Side chains at the interface of a minibinder and a thioredoxin

The binder covers a mostly helical surface of thioredoxin from Veillonellaceae, where a patch of phenylalanine and leucine side chains is bordered by charged and polar residues. It is an 84-residue minibinder that meets this surface with its second and third helices. All structures and outcomes here are computed, and none comes from an experiment.

Target sequence: MSAIIDVTSANFKEVVATNDKVTVVDFWAPWCGYCVRMMPVYDELAAALGDKVTLTKVNTDEQPELAQFFKIEILPTFAIFKNGEIVDRKIGFIPLEELKAAVEAHL

Starting binder sequence: YRIQRFFRRMYKLLKKYKRILKRRGKKFAFLVYYIKQFLKMYRRYLRYLRKYGGRYRRLKRRLEQALDIFAVIIMRQIRRRVLR

Backbone model:
């Protein structure tokens, strides 16, 4: 079972930017209702995909420089990284199958 | 300091790439945006150094970590999409 990793500016380079696996970043905030509602969906994604992907989350209240750099304007945003670059984004409250299909398309 | 010199060299290099990539049109608009964010953060870092001389270590670390992350992201994309 894959854990969802809390990412900050301290570990972003290792966990996301230079990670050879497809890596998902859930950009979220505690005040964001859809973000909170998506957490069980993201847990299910972790269970479904296992160690094929790295699943992470970034709290945008704590990491405003990362949010600004990646142009995160709507929460939640699930950014899919491959080889250190964003290859897809899924925004808002979305079904598990939609998020899963988007991630699987880049494996 | 080595890291300050690295960021200064990166700043000069990325200013050059910004000009080059802007001339190549919309294909590289996303990369020009990323470069602009690095340049903006570097100017913020210089203001911090001038005003505080390296004091307030948490702020220093935060700014340096951001610059390092931005540089890695930008240079990986330049190598893949521009230099080949």
């Amino acid at each position: 079972m894959s854990a969802i990793i809390d990412v900050t500016s301290a570990n972003f380079k290792e966990v996301v930017a230079t990670n050879d696996k497809v890596t998902v970043v859930d950009f979220w905030a505690p005040w964001c209702g859809y973000c909170v509602r998506m957490m069980p969906v993201y847990d299910e994604l972790a269970a479904a995909l296992g160690d094929k992907v790295t699943l992470t989350k970034v709290n945008t209240d704590e990491q405003p420089e990362l949010a600004q750099f990646f142009k995160i304007e709507i929460l939640p945003t699930f950014a899919i990284f491959k080889n250190g670059e964003i290859v897809d984004r899924k925004i808002g409250f979305i079904p598990l199958e939609e998020l899963k299909a988007a991630v699987e398309a880049h494996l | 300091y080595r890291i300050q010199r690295f960021f200064r060299r990166m700043y000069k290099l990325l200013k050059k790439y910004k000009r080059i990539l802007k001339r190549r049109g919309k294909k590289f608009a996303f990369l020009v945006y990323y470069i602009k964010q690095f340049l903006k953060m570097y100017r913020r870092y210089l203001r911090y150094l001038r005003k505080y001389g390296g004091r307030y270590r948490r702020l220093k670390r935060r700014l340096e970590q951001a610059l390092d992350i931005f540089a890695v992201i930008i240079m990986r994309q330049i190598r893949r999409r521009v230099l080949r």

Each round makes one or more substitutions in the parent, the best design so far, and is judged against it.

Q: Should the binder with serine in place of Arg80 be considered a gain-of-binding variant?

A: No, predicted binding is about the same. On the third helix, Arg80 lies against the target's Asn83 and hydrogen bonds to its backbone. Serine bonds to the target's Glu85 instead, so one polar contact may make up for the other. The parent stays.

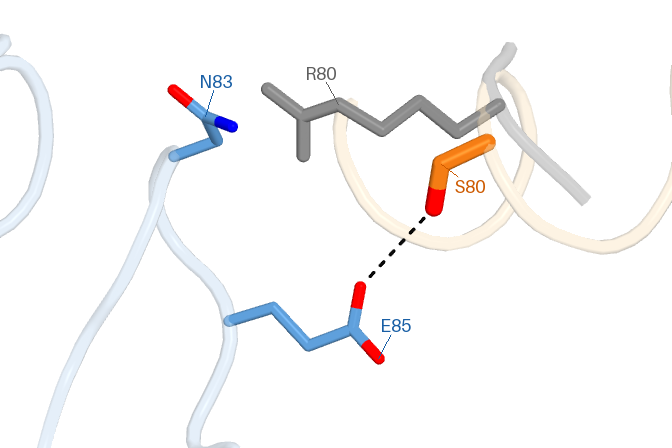
Serine in place of Arg80 near target Asn83 and Glu85, with the old side chain gray, the new one orange and the target's residues blue. Here and below, any dashes link polar atoms that lie close in one sampled model; the description keeps to bonds found in a majority of the models.

Q: Is glutamine in place of Tyr34 worth having in the binder?

A: Probably, yes: a large gain in binding is predicted. Tyr34, on the second helix, rests against the target's Phe69 and Phe70, while glutamine touches only Phe69. The binder's Phe30 now reaches target Phe70 and Lys71, which suggests that the slimmer side chain lets a neighbor settle in. Elsewhere, binder Gln65 loses touch with target Ala10, and binder Arg81 loses its salt bridge to target Glu85. This variant becomes the parent.

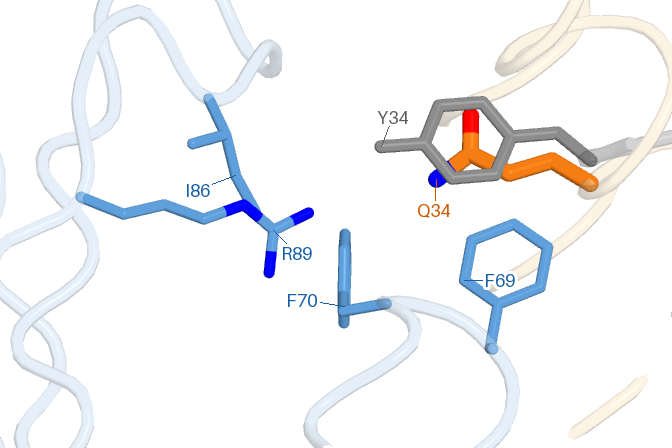
Glutamine in place of Tyr34, with target Phe69, Phe70, Ile86 and Arg89.

Q: May I ask whether tyrosine in place of the binder's Ile74 is good or bad news for binding?

A: It is bad news, with a large predicted loss. Ile74, on the third helix, sits against the target's Phe69. The tyrosine cannot be placed reliably, so its contacts are unknown, though a bulky ring with a polar tip may fit poorly in this hydrophobic spot. Isoleucine stays.

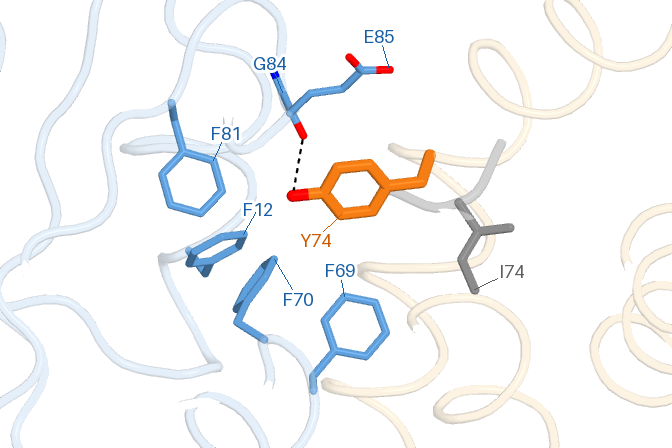
Tyrosine in place of Ile74, with target residues including Phe12, Phe69 and Phe70.

Q: Serine in place of Tyr1 and valine in place of Ile73: keep or toss, binding-wise?

A: Keep; predicted binding improves. Position 1, in a loop, has no lasting contact with the target in either form. On the third helix, Ile73 touches the target's Phe12, Ala17, Phe69 and Phe70. The shorter valine keeps only Phe69 and Phe70, while binder Arg76 gains a hydrogen bond to the backbone of target Ala17. A smaller side chain may let the helix sit better, but neither substitution is tested alone. Both pass into the new parent.

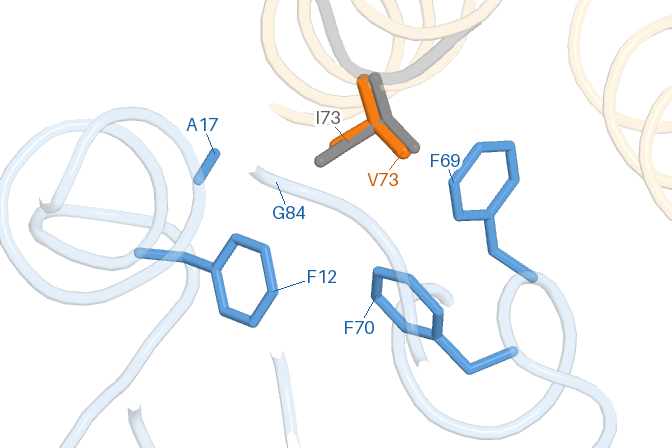
Valine in place of Ile73, with target Phe12, Ala17, Phe69 and Phe70.

Q: Does tyrosine in place of Gln34, together with tyrosine in place of the binder's Phe70, raise, lower or preserve binding?

A: It lowers predicted binding. Tyr34 regains its contact with target Phe70, and binder Phe30 loses its hold on target Phe70 and Lys71. On the third helix, Tyr70 keeps the old ring's contacts with target Glu65 and Phe69 and adds a hydrogen bond to the Glu65 backbone. Binder Ala66 also meets that glutamate. These additions apparently fall short of covering the cost, and the pair is dropped.

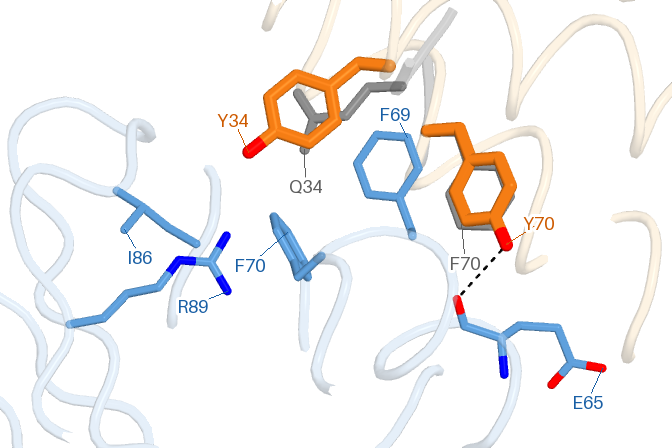
Tyrosines in place of binder Gln34 and Phe70, with target Glu65, Phe69 and Phe70.

Q: Does lysine in place of Arg81 count as a gain-of-binding substitution?

A: No, it is predicted to be neutral. In this parent Arg81, near the end of the third helix, only grazes the target's Glu85. Lysine forms a salt bridge with it, but a charge pair at the edge of an interface competes with water and may be worth little. Arginine stays.

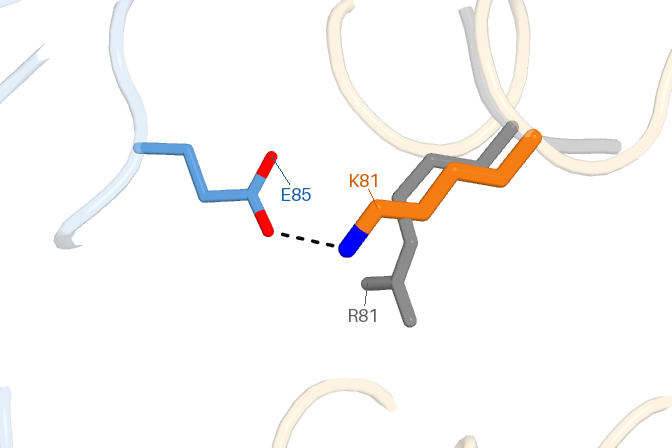
Lysine in place of Arg81, with target Glu85.

Q: How about tyrosine in place of Gln34 on its own: worth it?

A: Probably not; binding is predicted to fall sharply. Tyrosine again touches target Phe70 as well as Phe69, and binder Phe30 again loses target Phe70 and Lys71. This supports the idea that the ring at 34 keeps a more useful neighbor off the target. The fall is milder when the same parent also receives Tyr70, so that substitution may help in the presence of Tyr34. The parent keeps glutamine.

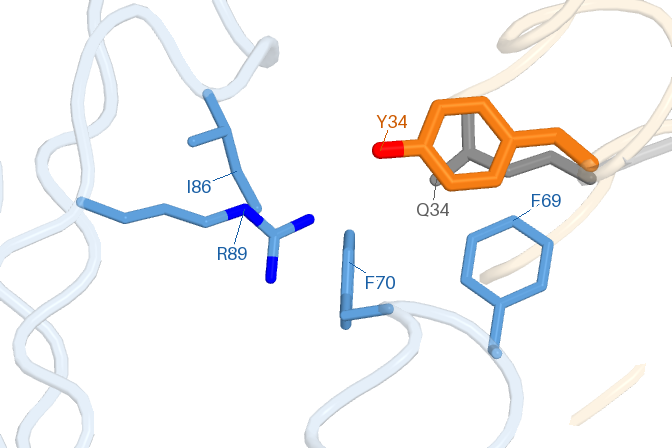
Tyrosine in place of Gln34, with target Phe69, Phe70, Ile86 and Arg89.

Q: Would you mind telling me whether leucine in place of Ala66 is good or bad news for binding?

A: It is good news, as modelled binding improves. Ala66, on the third helix, hardly reaches the target's Glu65. Leucine extends to target Ser9, Glu65 and Leu66, probably filling space that a methyl group leaves empty. Nearby, binder Gln65 gains a hydrogen bond to target Ser9 and contact with Ala10, and binder Ile69 meets target Lys13, although binder Gln37 loses its hydrogen bond to target Gln68. This variant becomes the parent.

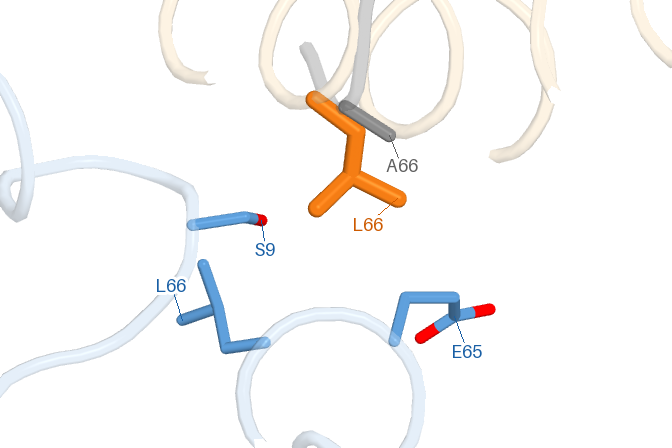
Leucine in place of binder Ala66, with target Ser9, Glu65 and Leu66.

Q: Tryptophan in place of Tyr33: keep or toss?

A: Either, since predicted binding is essentially unaffected. From the second helix, both rings hydrogen bond to the backbone of target Gln68 and lie against target Lys71. Tryptophan also leans on Gln68, without evident benefit. An aromatic hydrogen bond donor of either size seems to serve, and tyrosine stays.

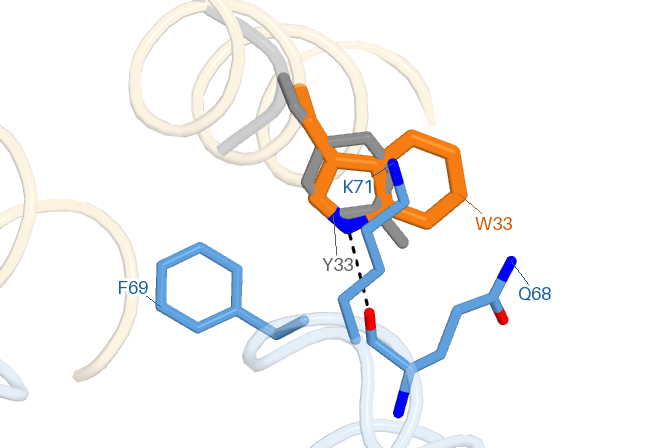
Tryptophan in place of Tyr33, with target Gln68, Phe69 and Lys71.

Q: Do lysine in place of Arg62 and lysine in place of Gln77 together raise, lower or preserve binding?

A: They are expected to preserve it. Both sit on the third helix. Like arginine, Lys62 hydrogen bonds to the backbone of target Glu62 and forms a salt bridge with target Glu65. Lys77 rests on target Glu85 as glutamine does, and binder Arg80 joins it there. With the old roles still filled, little seems to change, and the parent stands.

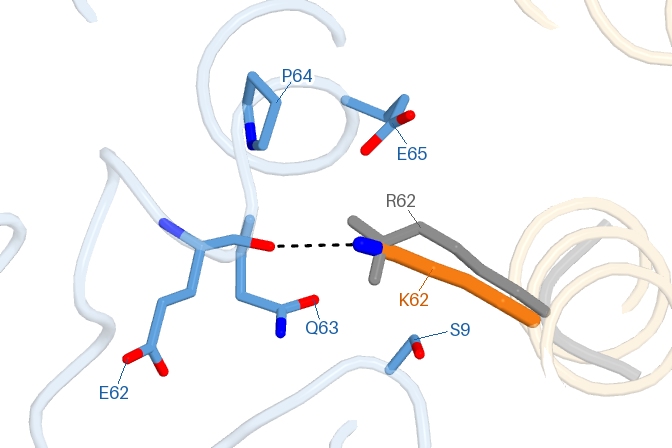
Lysine in place of binder Arg62, with target residues including Glu62 and Glu65.

Q: Should lysine in place of Arg62 with alanine in place of Gln77 be considered a gain for binding?

A: No, the computed effect is neutral. Lys62 again keeps the links to target Glu62 and Glu65. Even alanine at 77 touches target Glu85, and binder Arg80 gains contact with target Asn83, so the glutamine's amide appears dispensable. Neither substitution is carried forward.

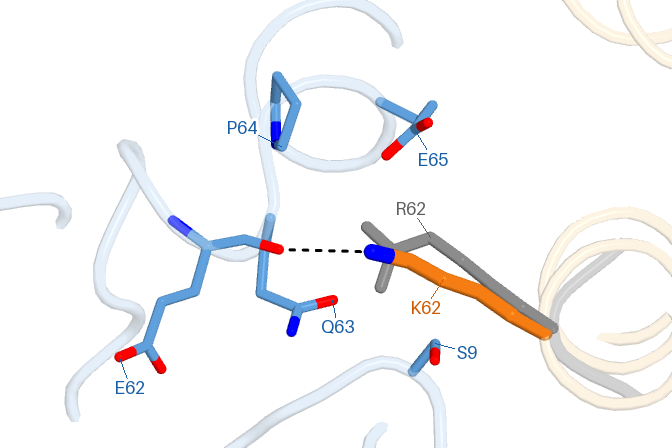
Lysine in place of binder Arg62, with target Ser9, Glu62, Gln63, Pro64 and Glu65.

Q: Is it worth putting lysine in place of Arg62 and glutamate in place of Gln65?

A: Not for binding; no real change is expected. Here Lys62 keeps the backbone hydrogen bond to target Glu62 but loses the salt bridge to target Glu65. The binder's new glutamate, similar in shape to glutamine, still bonds to target Ser9 and touches Ser9 and Ala10. Binder Arg80 gains a hydrogen bond to the backbone of target Asn83. The parent is retained.

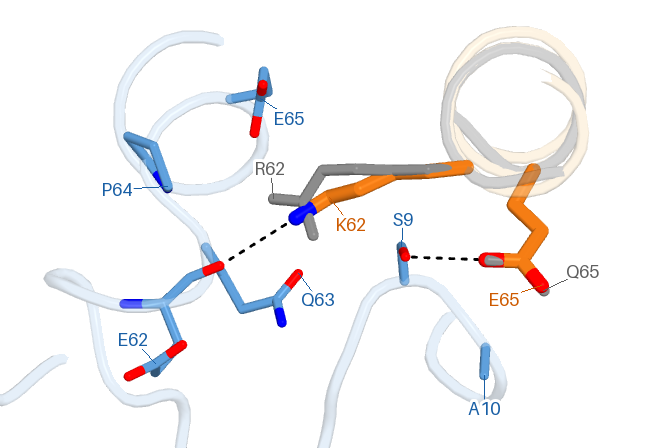
Lysine in place of Arg62 and glutamate in place of Gln65, with target Ser9, Ala10, Glu62 and Glu65.

Q: May I ask whether histidine in place of Met41, with tyrosine in place of Arg81, is good or bad news?

A: Neither, as predicted binding holds about level. On the second helix, histidine lies against target Glu65 just as methionine does. Arg81 has a salt bridge to target Glu85 in this parent, and tyrosine replaces it with a hydrogen bond and close packing, perhaps an even trade. Binder Gln37 also comes against target Gln68. The parent stays.

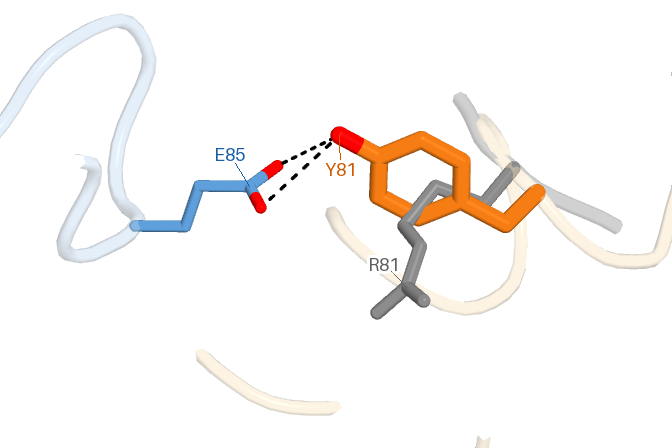
Tyrosine in place of Arg81, with target Glu85.

Q: Glutamate in place of Asp68: keep or toss, as far as binding goes?

A: Either; modelled binding is much the same. Asp68, on the binder's third helix, nestles against the target's Lys13 and forms a salt bridge with it. The longer glutamate loses the packing but keeps the bridge, which suggests that the exact length of this acid matters little. Aspartate remains.

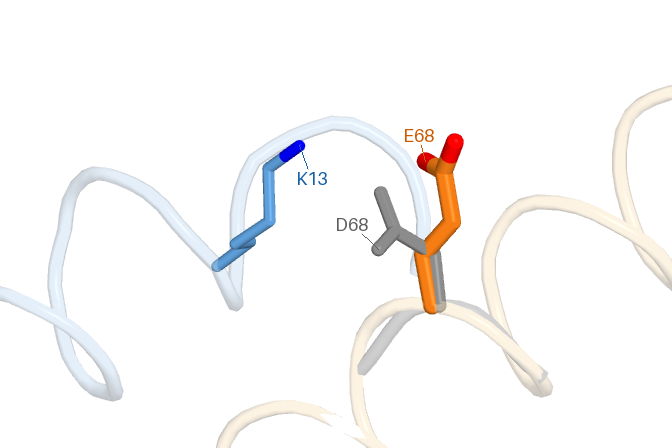
Glutamate in place of Asp68, with target Lys13.

Q: Does threonine in place of the binder's Gln65 raise, lower or preserve binding?

A: It preserves predicted binding. The shorter threonine still touches target Ser9 but gives up the hydrogen bond to it and the contact with Ala10. Binder Ile69 and Val72 also lose target Lys13, while binder Gln37 regains its hydrogen bond to target Gln68. The contacts do not make clear why these losses cost so little. Glutamine stays.

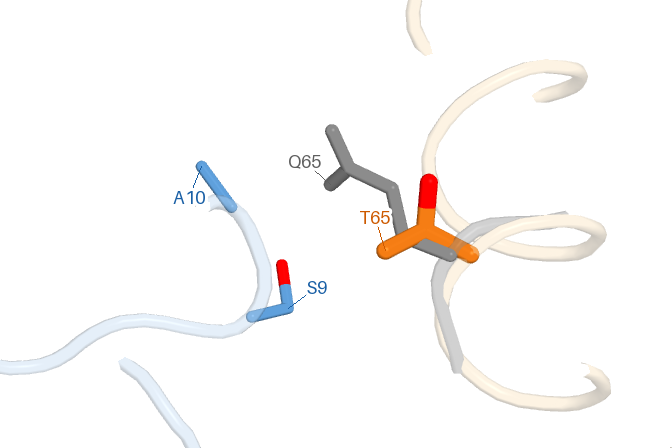
Threonine in place of Gln65, with target Ser9 and Ala10.

Q: Should leucine in place of Arg81 be considered a gain-of-binding substitution?

A: No, the prediction is neutral. Leucine gives up the salt bridge to target Glu85 and finds no stable contact of its own. As lysine and tyrosine are also tolerated here, that bridge probably contributes little. The parent is unchanged.

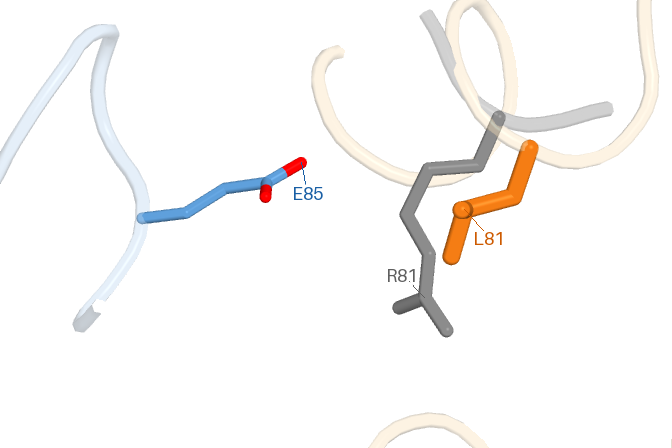
Leucine in place of Arg81, with target Glu85.

The best design overall comes from the eighth round. It carries serine in place of Tyr1, glutamine in place of Tyr34, leucine in place of Ala66 and valine in place of Ile73. Its predicted binding is far better than that of the start, and its interface is modelled with confidence.

Final binder sequence: SRIQRFFRRMYKLLKKYKRILKRRGKKFAFLVYQIKQFLKMYRRYLRYLRKYGGRYRRLKRRLEQLLDIFAVVIMRQIRRRVLR

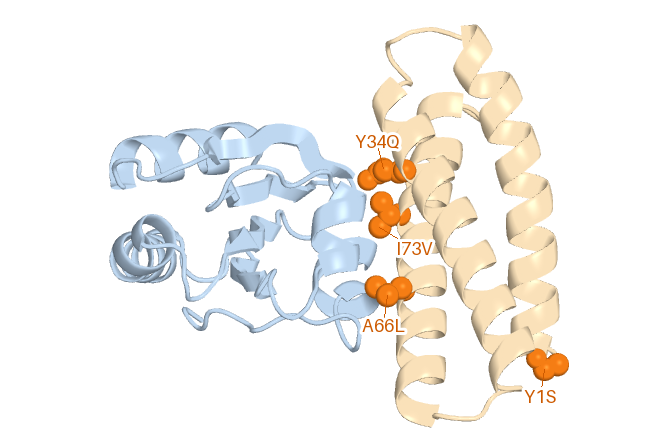
The whole final complex, with the target pale blue, the binder pale orange and the side chains that differ from the start as orange spheres.

The predictions favor a binder that fits hydrophobic side chains of suitable size around the target's Phe69 and its neighbors. The binder's Phe70, Val73 and Ile74 all meet that ring, though valine's benefit is seen only alongside Ser1. Leucine is favored over alanine at binder position 66, where it joins Ile69 against target Ser9 and Leu66. At position 34 the preference is for glutamine, which in the final model touches target Phe69, bonds to its backbone and appears to leave room for binder Phe30 to reach target Phe70 and Lys71. Tyrosine at 34 or 74 is the thing to avoid.

Around this center, the favored design sets Arg44 and Arg62 against target Glu65, an acid at 68 against target Lys13, and an aromatic hydrogen bond donor at 33 against the backbone of target Gln68. The substitutions tried at binder positions 33, 41, 62, 65, 68, 77, 80 and 81 leave predicted binding about level, so the predictions allow latitude at the rim and favor attention to the fit on the hydrophobic patch.